The target is the bacterial large ribosomal subunit protein bL21.

Target sequence: MSEKQEYAVIACGGKQYQVESGQKLQVERLAGENGSSLLIKEVLLLKSGDSSSVKVGTPFVDGASVTAKIVKQTRGPRTVTFKKKIKQGYTKKQGHRQNLSEILIESINS

Starting antibody Fv, numbered sequentially along each chain: VH: EVQLQQSGPELVQPGASVKISCKTSGYSFTDLVFHWVKQSHGKSLEWIGGIIAYNGKPSYKQSFKDKATLTVDKSSSTAYMELNSLTSEDSAVYYCATSFMEYWGQGTLVTVSA VL: DILLTQSPAILSVSPGERVSFSCRASQSVRTQLHWFQQRINGSPRLLIEYADLLASGIPSRFSGSGSGTDFTLTINSVESEDIADYYCQQSYKSPRTFGSGTKLEIK

The predicted pose of the binder on its target:
């Protein structure tokens, strides 16, 4: 169950994600249409499924990449910010939702 | 829409080489991995190898390491497979396909005449 | 290499029937099992990825299930355009391997 599992840690949109093949996850919005393939080159760490060894990047593991697909472009949970425009004397309530991409990890390339 | 256009059929003699092209349109070439697949007449599909378009790094099924050479040309958005030292056992249809094998070329028939 | 055994070699059904295709792996491939359709004189077409995810543009009559070593592709109401060969493929371990295929015929 928690045994020989290949994974990578990628950098995307200023955040880090641990990923494995077949995983879907939401990340900061990436350019591309639904169904687009993309290659994530910022790989910070690789763990081989058949080995206890770990490759650690400085900052990125040379030659490593992750193949992914954009499943859909989505928005995160709604957050509300409150603003007051002093010059006009009104109160403004703004909804804010973070633009996200749902991606499917196909392969971890080393 | 993504399209993969392969080079036309090849009729060649034993011992020759052939280079099959796979030209991509409708997509960003450097975001792709290209897979190559062999299908002999009346048989299943066999993965030959793949190549990362961004850096040209190939990987091969062991049995094809001495048979096939995968390359890419970013300027023409084209992936290539060269087959060397052809024998009658290399007669097949050869396909290229994209990263998730979601788009496929039309296939290239290679016939090695006895 | 991981062997994928597909059964039966030929399925013969009437239009509108439900049909299932079997793929068994020689070792666990977790959920990294994919299904392809190939019509006569055509290129392979991705149907199902990662055991149960319907590929873009594929009719909802197609579905997939399974994990580990036993996988199933199902067409819940066969149509004449579904006449084709069907292949499973694993991507869990290199090299990627395909099953021997199942031919679907319409009576």
């Amino acid at each position: 169950m928690s045994e020989k599992q290949e994974y990578a840690v990628i950098a995307c949109g200023g955040k880090q994600y641990q990923v494995e093949s077949g995983q879907k996850l939401q990340v900061e919005r990436l350019a591309g249409e639904n169904g687009s393939s993309l290659l994530i080159k910022e790989v910070l760490l690789l763990k081989s499924g058949d080995s206890s060894s770990v490759k650690v990047g400085t900052p990125f593991v040379d030659g490593a990449s992750v193949t992914a697909k954009i499943v859909k472009q989505t928005r995160g949970p709604r957050t509300v910010t409150f603003k007051k425009k002093i010059k006009q004397g009104y109160t403004k309530k703004q909804g804010h939702r973070q633009n996200l991409s749902e991606i499917l990890i196909e392969s971890i390339n080393s | 829409e993504v399209q993969l256009q392969q080079s036309g059929p090849e009729l060649v003699q034993p011992g020759a080489s052939v280079k099959i092209s796979c030209k991509t349109s409708g997509y960003s070439f450097t975001d792709l991995v290209f897979h190559w697949v062999k299908q002999s007449h009346g048989k299943s599909l066999e993965w030959i190898g793949g190549i990362i378009a961004y850096n040209g790094k190939p990987s091969y099924k062991q049995s094809f390491k001495d048979k096939a050479t995968l390359t890419v040309d970013k300027s023409s958005s084209t992936a290539y497979m060269e087959l060397n030292s052809l024998t009658s056992e290399d007669s097949a249809v050869y396909y290229c396909a994209t990263s998730f094998m979601e788009y496929w070329g039309q296939g290239t028939l290679v016939t090695v005449s006895a | 290499d991981i062997l994928l055994t597909q059964s039966p070699a030929i399925l013969s059904v009437s239009p509108g029937e439900r049909v299932s295709f079997s793929c068994r792996a020689s070792q666990s491939v977790r959920t990294q099992l994919h299904w392809f359709q190939q019509r006569i004189n055509g290129s392979p077409r991705l149907l199902i990825e990662y055991a149960d995810l319907l590929a873009s543009g594929i009719p909802s009559r197609f579905s997939g299930s399974g994990s580990g070593t036993d996988f199933t592709l199902t067409i819940n109401s066969v149509e004449s355009e579904d006449i084709a060969d069907y292949y499973c493929q694993q991507s869990y371990k290199s090299p990627r391997t395909f099953g021997s295929g199942t031919k679907l015929e319409i009576k």

Nothing here was measured: all structures and effects on binding come from a model.

Round 1. What does heavy Ser99→Gly do in CDR-H3?

Prediction: The edit is computed to be unfavorable. Serine only grazes the target's Ser37, Thr67 and Glu106, yet with glycine the model finds no reliable pose. Glycine's flexibility may loosen the loop.

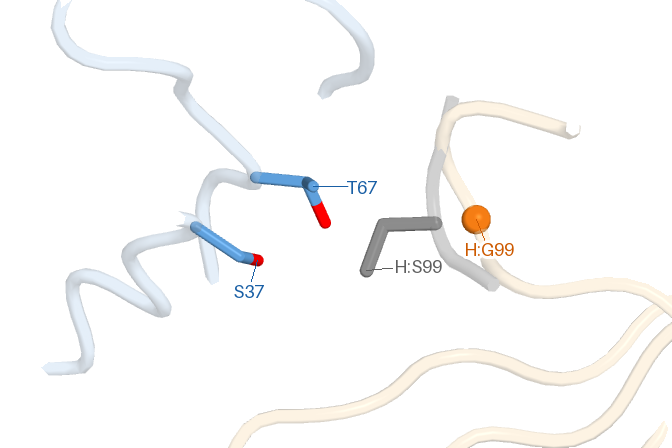
Heavy Ser99→Gly near target Ser37 and Thr67, with the old side chain gray, the new one orange and target residues blue. Each close-up shows one of several predicted models, with close polar atoms joined by dashes; the discussion ignores those that don't recur across predictions.

Round 2. How does heavy Val33→Thr in CDR-H1 fare?

Prediction: It is predicted to be neutral and is not kept. The two similarly shaped side chains both just brush target Thr67, so the new hydroxyl seems to have little to do.

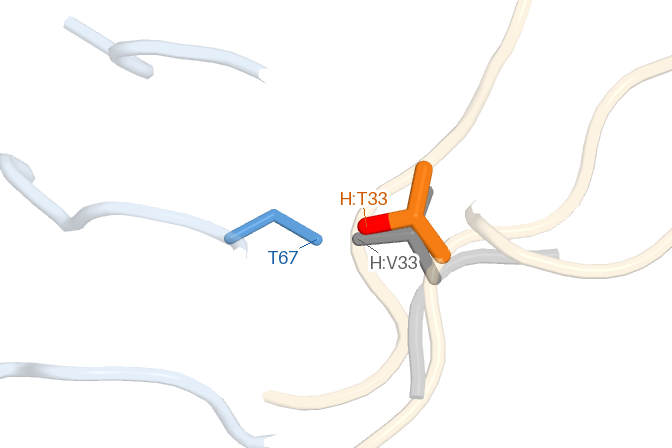
Heavy Val33→Thr beside target Thr67.

Round 3. What follows from light Gln32→His in CDR-L1?

Prediction: The modelled interaction gets stronger, making this the best design so far. Glutamine simply rests against target Ser21. Histidine also hydrogen-bonds to that residue's side chain and backbone, perhaps because its rigid ring holds polar atoms in place. Light Tyr50 gains a hydrogen bond to target Glu106 too.

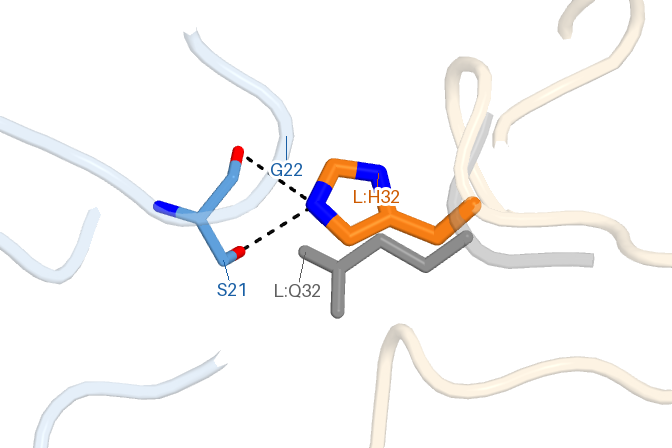
Light Gln32→His with target Ser21 and Gly22.

Round 4. What is the effect of heavy Tyr27→Arg in CDR-H1?

Prediction: This is predicted to destabilize the complex, so tyrosine stays. Tyrosine lies against target Ser36 and Ser37 and hydrogen-bonds to the Ser37 backbone. Arginine touches and bonds to Ser36 but loses Ser37, suggesting that the ring covers this strand better.

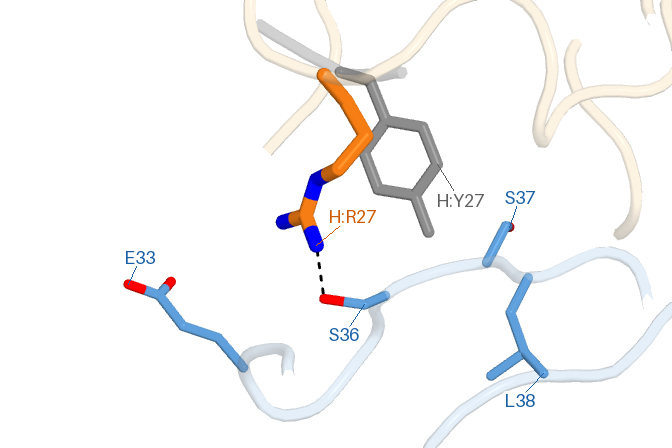
Heavy Tyr27→Arg with target Glu33, Ser36, Ser37 and Leu38.

Round 5. How does the complex respond to light Leu53→Phe in CDR-L2?

Prediction: The modelled interaction is about the same, and leucine stays. Contact shifts from target Leu104 to Val71, apparently an even trade between hydrophobic partners.

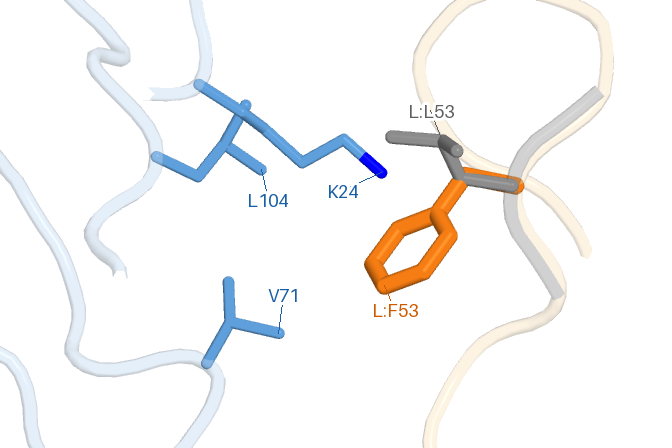
Light Leu53→Phe with target Lys24, Val71 and Leu104.

Round 6. What comes of heavy Asp31→Glu in CDR-H1?

Prediction: The edit is predicted to be beneficial and joins the best design so far. Glutamate retains aspartate's contact with target Leu38 and adds a hydrogen bond to the backbone of Leu39. Its extra methylene probably provides the reach.

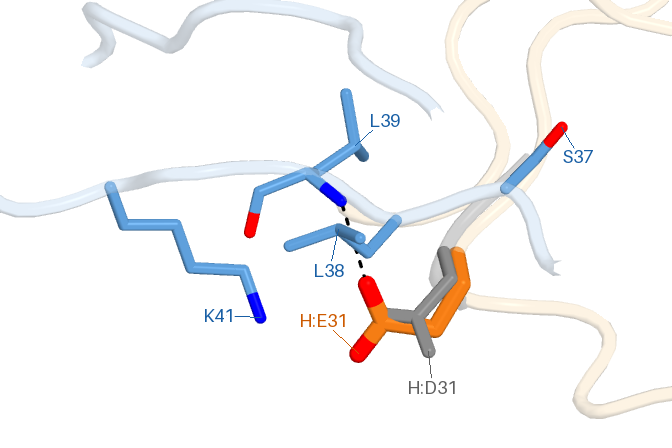
Heavy Asp31→Glu with target Ser37, Leu38, Leu39 and Lys41.

Round 7. What happens with light Tyr50→Phe in CDR-L2?

Prediction: This design is more likely to bind, by the model, and is carried forward. Both rings sit against target Gly22 and Leu104. Removing the hydroxyl replaces a hydrogen bond to target Glu106 with packing, so the ring appears to matter more than that bond.

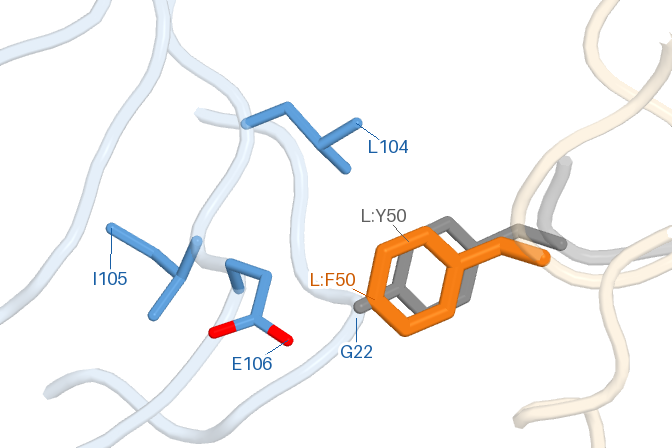
Light Tyr50→Phe with target Gly22, Leu104, Ile105 and Glu106.

Round 8. How does heavy Phe100→Tyr + light Arg96→Lys fare in the CDR3 loops?

Prediction: The pair is computed to be favorable, and both edits enter the best design so far. Phenylalanine contacts target Thr67, Ala68, Lys69, Leu104 and Glu106. Tyrosine keeps Lys69 and Glu106 and hydrogen-bonds to the target's Gly35 backbone. Lysine gives up arginine's salt bridge to Glu106 and finds no lasting partner.

Elsewhere, light Phe50 reaches target Ser21, light Glu49 now lies near the like-charged Glu106, and heavy Glu31 loses a salt bridge to target Lys41. The new backbone bond may offset the losses, but neither edit can be credited alone.

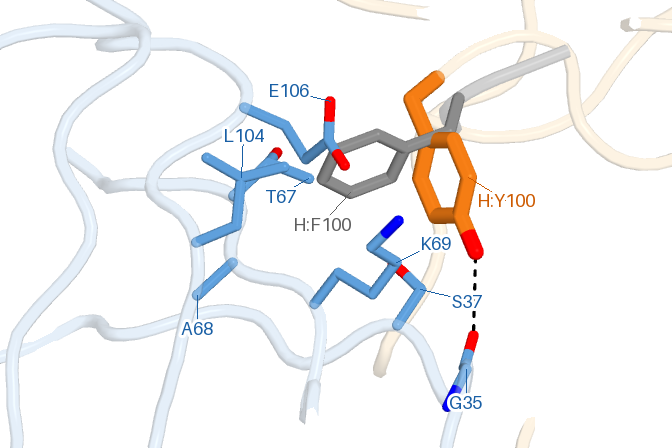
Heavy Phe100→Tyr with target Gly35, Ser37, Thr67, Ala68, Lys69, Leu104 and Glu106.

Round 9. What does light Phe50→Tyr do in this setting?

Prediction: The reversal is predicted to be neutral, and phenylalanine remains. Tyrosine keeps the packing on target Ser21, Gly22 and Leu104 and adds hydrogen bonds to Gly22 and Glu106, while light Leu53 loses touch with Leu104. The hydroxyl brings no net predicted gain in either setting, possibly because its bonds only repay the cost of shedding water.

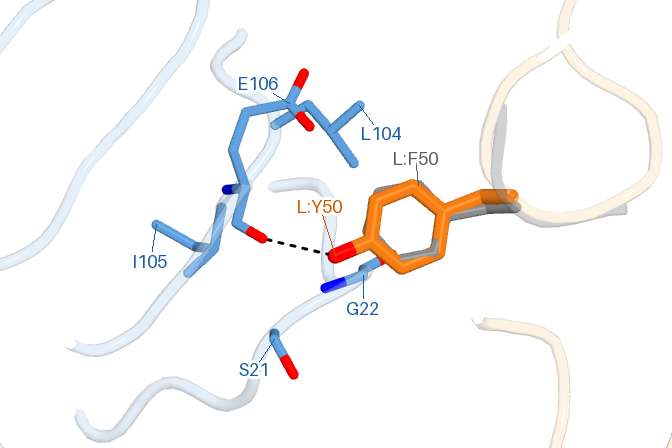
Light Phe50→Tyr with target Ser21, Gly22, Leu104, Ile105 and Glu106.

Round 10. What follows from heavy Ser99→Asn?

Prediction: The modelled interaction gets much weaker, and the edit is dropped. Serine by now hydrogen-bonds to target Ser37, and so does asparagine. However, heavy Tyr100 loses its bond to target Gly35, and heavy Glu31 its packing on target Leu38. The larger side chain may displace its neighbors.

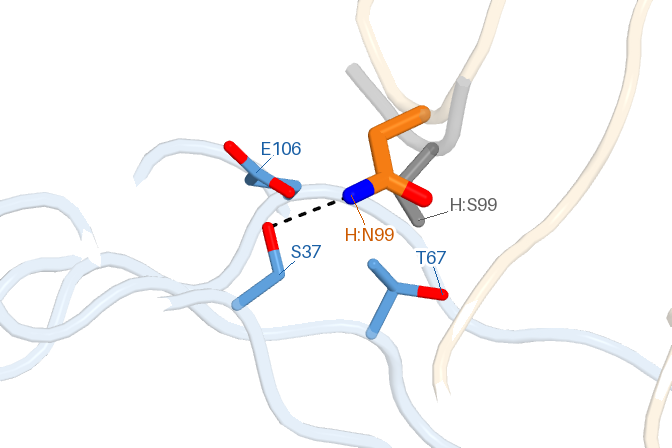
Heavy Ser99→Asn with target Ser37, Thr67 and Glu106.

Round 11. How does heavy Tyr100→Asp affect the complex?

Prediction: It is computed to be unfavorable, so tyrosine stays. Aspartate forms a salt bridge with target Lys69, as does heavy Glu102. But it loses the bond to target Gly35 and puts negative charge beside Glu106, which together with the missing ring probably outweighs the gain.

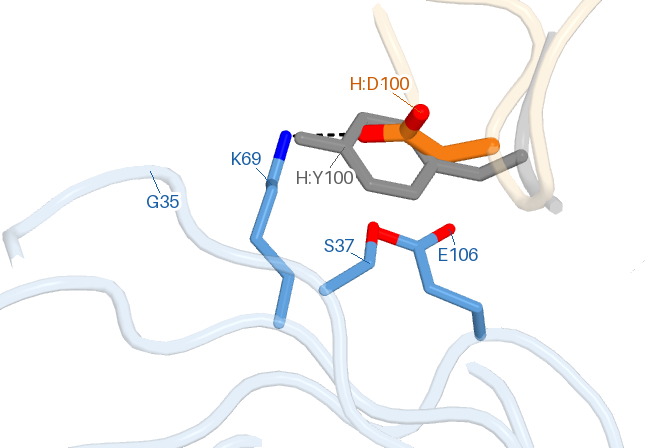
Heavy Tyr100→Asp with target Gly35, Ser37, Lys69 and Glu106.

Round 12. What is the effect of heavy Ile52→Tyr in CDR-H2?

Prediction: The design is far less likely to bind, by the model, and is set aside. Isoleucine nestles against target Asn109, whereas tyrosine leaves the placement of the antibody uncertain. The ring may be too bulky, though there are no dependable contacts to confirm it.

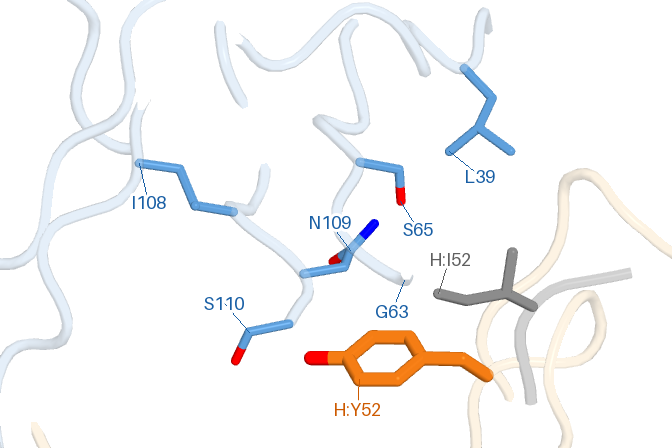
Heavy Ile52→Tyr with target Leu39, Gly63, Ser65, Ile108, Asn109 and Ser110.

Round 13. What happens with heavy Ser99→Glu?

Prediction: The edit is predicted to be strongly deleterious, and serine stays. Glutamate trades the bond to target Ser37 for one to Ser107 and packs against Thr67. Heavy Glu31 regains its salt bridge to target Lys41, without rescuing the design. Alongside glycine and asparagine, this suggests a site that needs a side chain, but a small one.

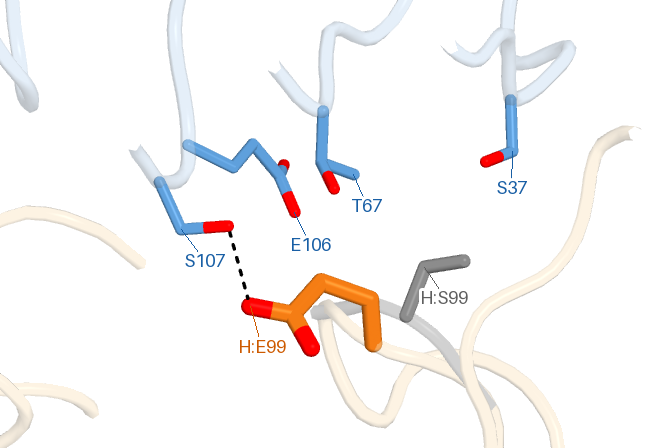
Heavy Ser99→Glu with target Ser37, Thr67, Glu106 and Ser107.

Round 14. What comes of heavy Thr30→Ile + heavy Tyr100→Phe?

Prediction: Together they are predicted to destabilize the complex greatly, and neither is kept. In CDR-H1, either residue at position 30 scarcely reaches target Leu39. Phenylalanine recovers its broad packing on target Thr67, Ala68 and Leu104 but cannot bond to Gly35. That loss is a plausible cause, although the isoleucine could share the blame.

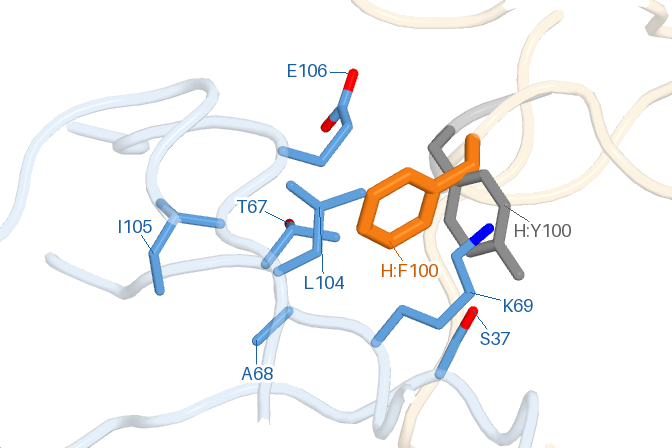
Heavy Tyr100→Phe with target Ser37, Thr67, Ala68, Lys69, Leu104, Ile105 and Glu106.

Round 15. How does heavy Tyr100→Asn fare?

Prediction: The modelled interaction gets weaker, and tyrosine is retained. Asparagine still touches target Glu106 but loses Lys69 and the Gly35 bond. Since this uncharged residue also falls short, aspartate's problem is probably more than repulsion: both lack tyrosine's ring and reach.

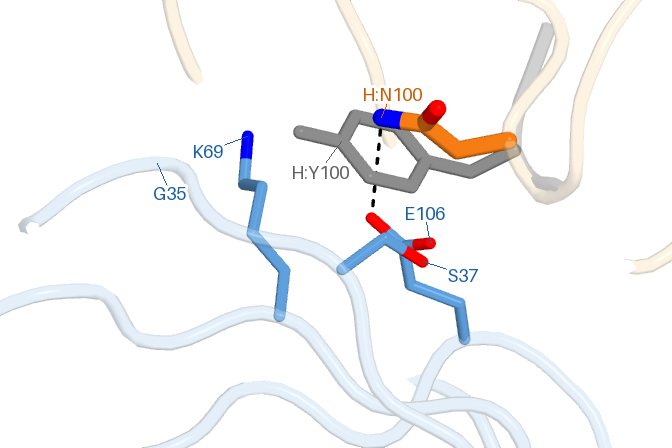
Heavy Tyr100→Asn with target Gly35, Ser37, Lys69 and Glu106.

The best design overall is that of round 8, carrying heavy Asp31→Glu + heavy Phe100→Tyr + light Gln32→His + light Tyr50→Phe + light Arg96→Lys. Its interface is modelled with confidence, and it is predicted to bind far better than the start.

Final design: VH: EVQLQQSGPELVQPGASVKISCKTSGYSFTELVFHWVKQSHGKSLEWIGGIIAYNGKPSYKQSFKDKATLTVDKSSSTAYMELNSLTSEDSAVYYCATSYMEYWGQGTLVTVSA VL: DILLTQSPAILSVSPGERVSFSCRASQSVRTHLHWFQQRINGSPRLLIEFADLLASGIPSRFSGSGSGTDFTLTINSVESEDIADYYCQQSYKSPKTFGSGTKLEIK

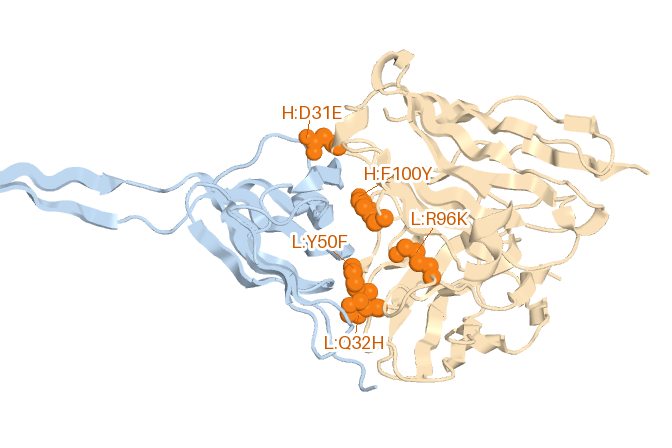
The whole final complex, with the target pale blue, the binder pale orange and side chains that differ from the start as orange spheres.

For this target, the predictions favor rings laid against its surface and polar groups that reach its backbone. On the heavy chain, that means Tyr27 at target Ser36 and Ser37, Glu31 reaching target Leu39, and Tyr100 spanning target Gly35, Lys69 and Glu106. Small, polar heavy Ser99 suits target Ser37, and compact heavy Ile52 suits target Asn109.

On the light chain, they favor His32 bonding to target Ser21 and an aromatic ring at position 50 over target Gly22 and Leu104, where phenylalanine suffices. Light Arg30 and Glu49 form salt bridges with target Glu20 and Lys69 respectively, though neither is varied here. Heavy 33 and light 53 tolerate the conservative swaps tried.

The predictions argue against glycine or larger side chains at heavy 99, a bulky ring at heavy 52, arginine at heavy 27 and short polar residues at heavy 100. An added salt bridge or hydrogen bond is no guarantee of a predicted gain, especially when existing packing or backbone bonds are lost.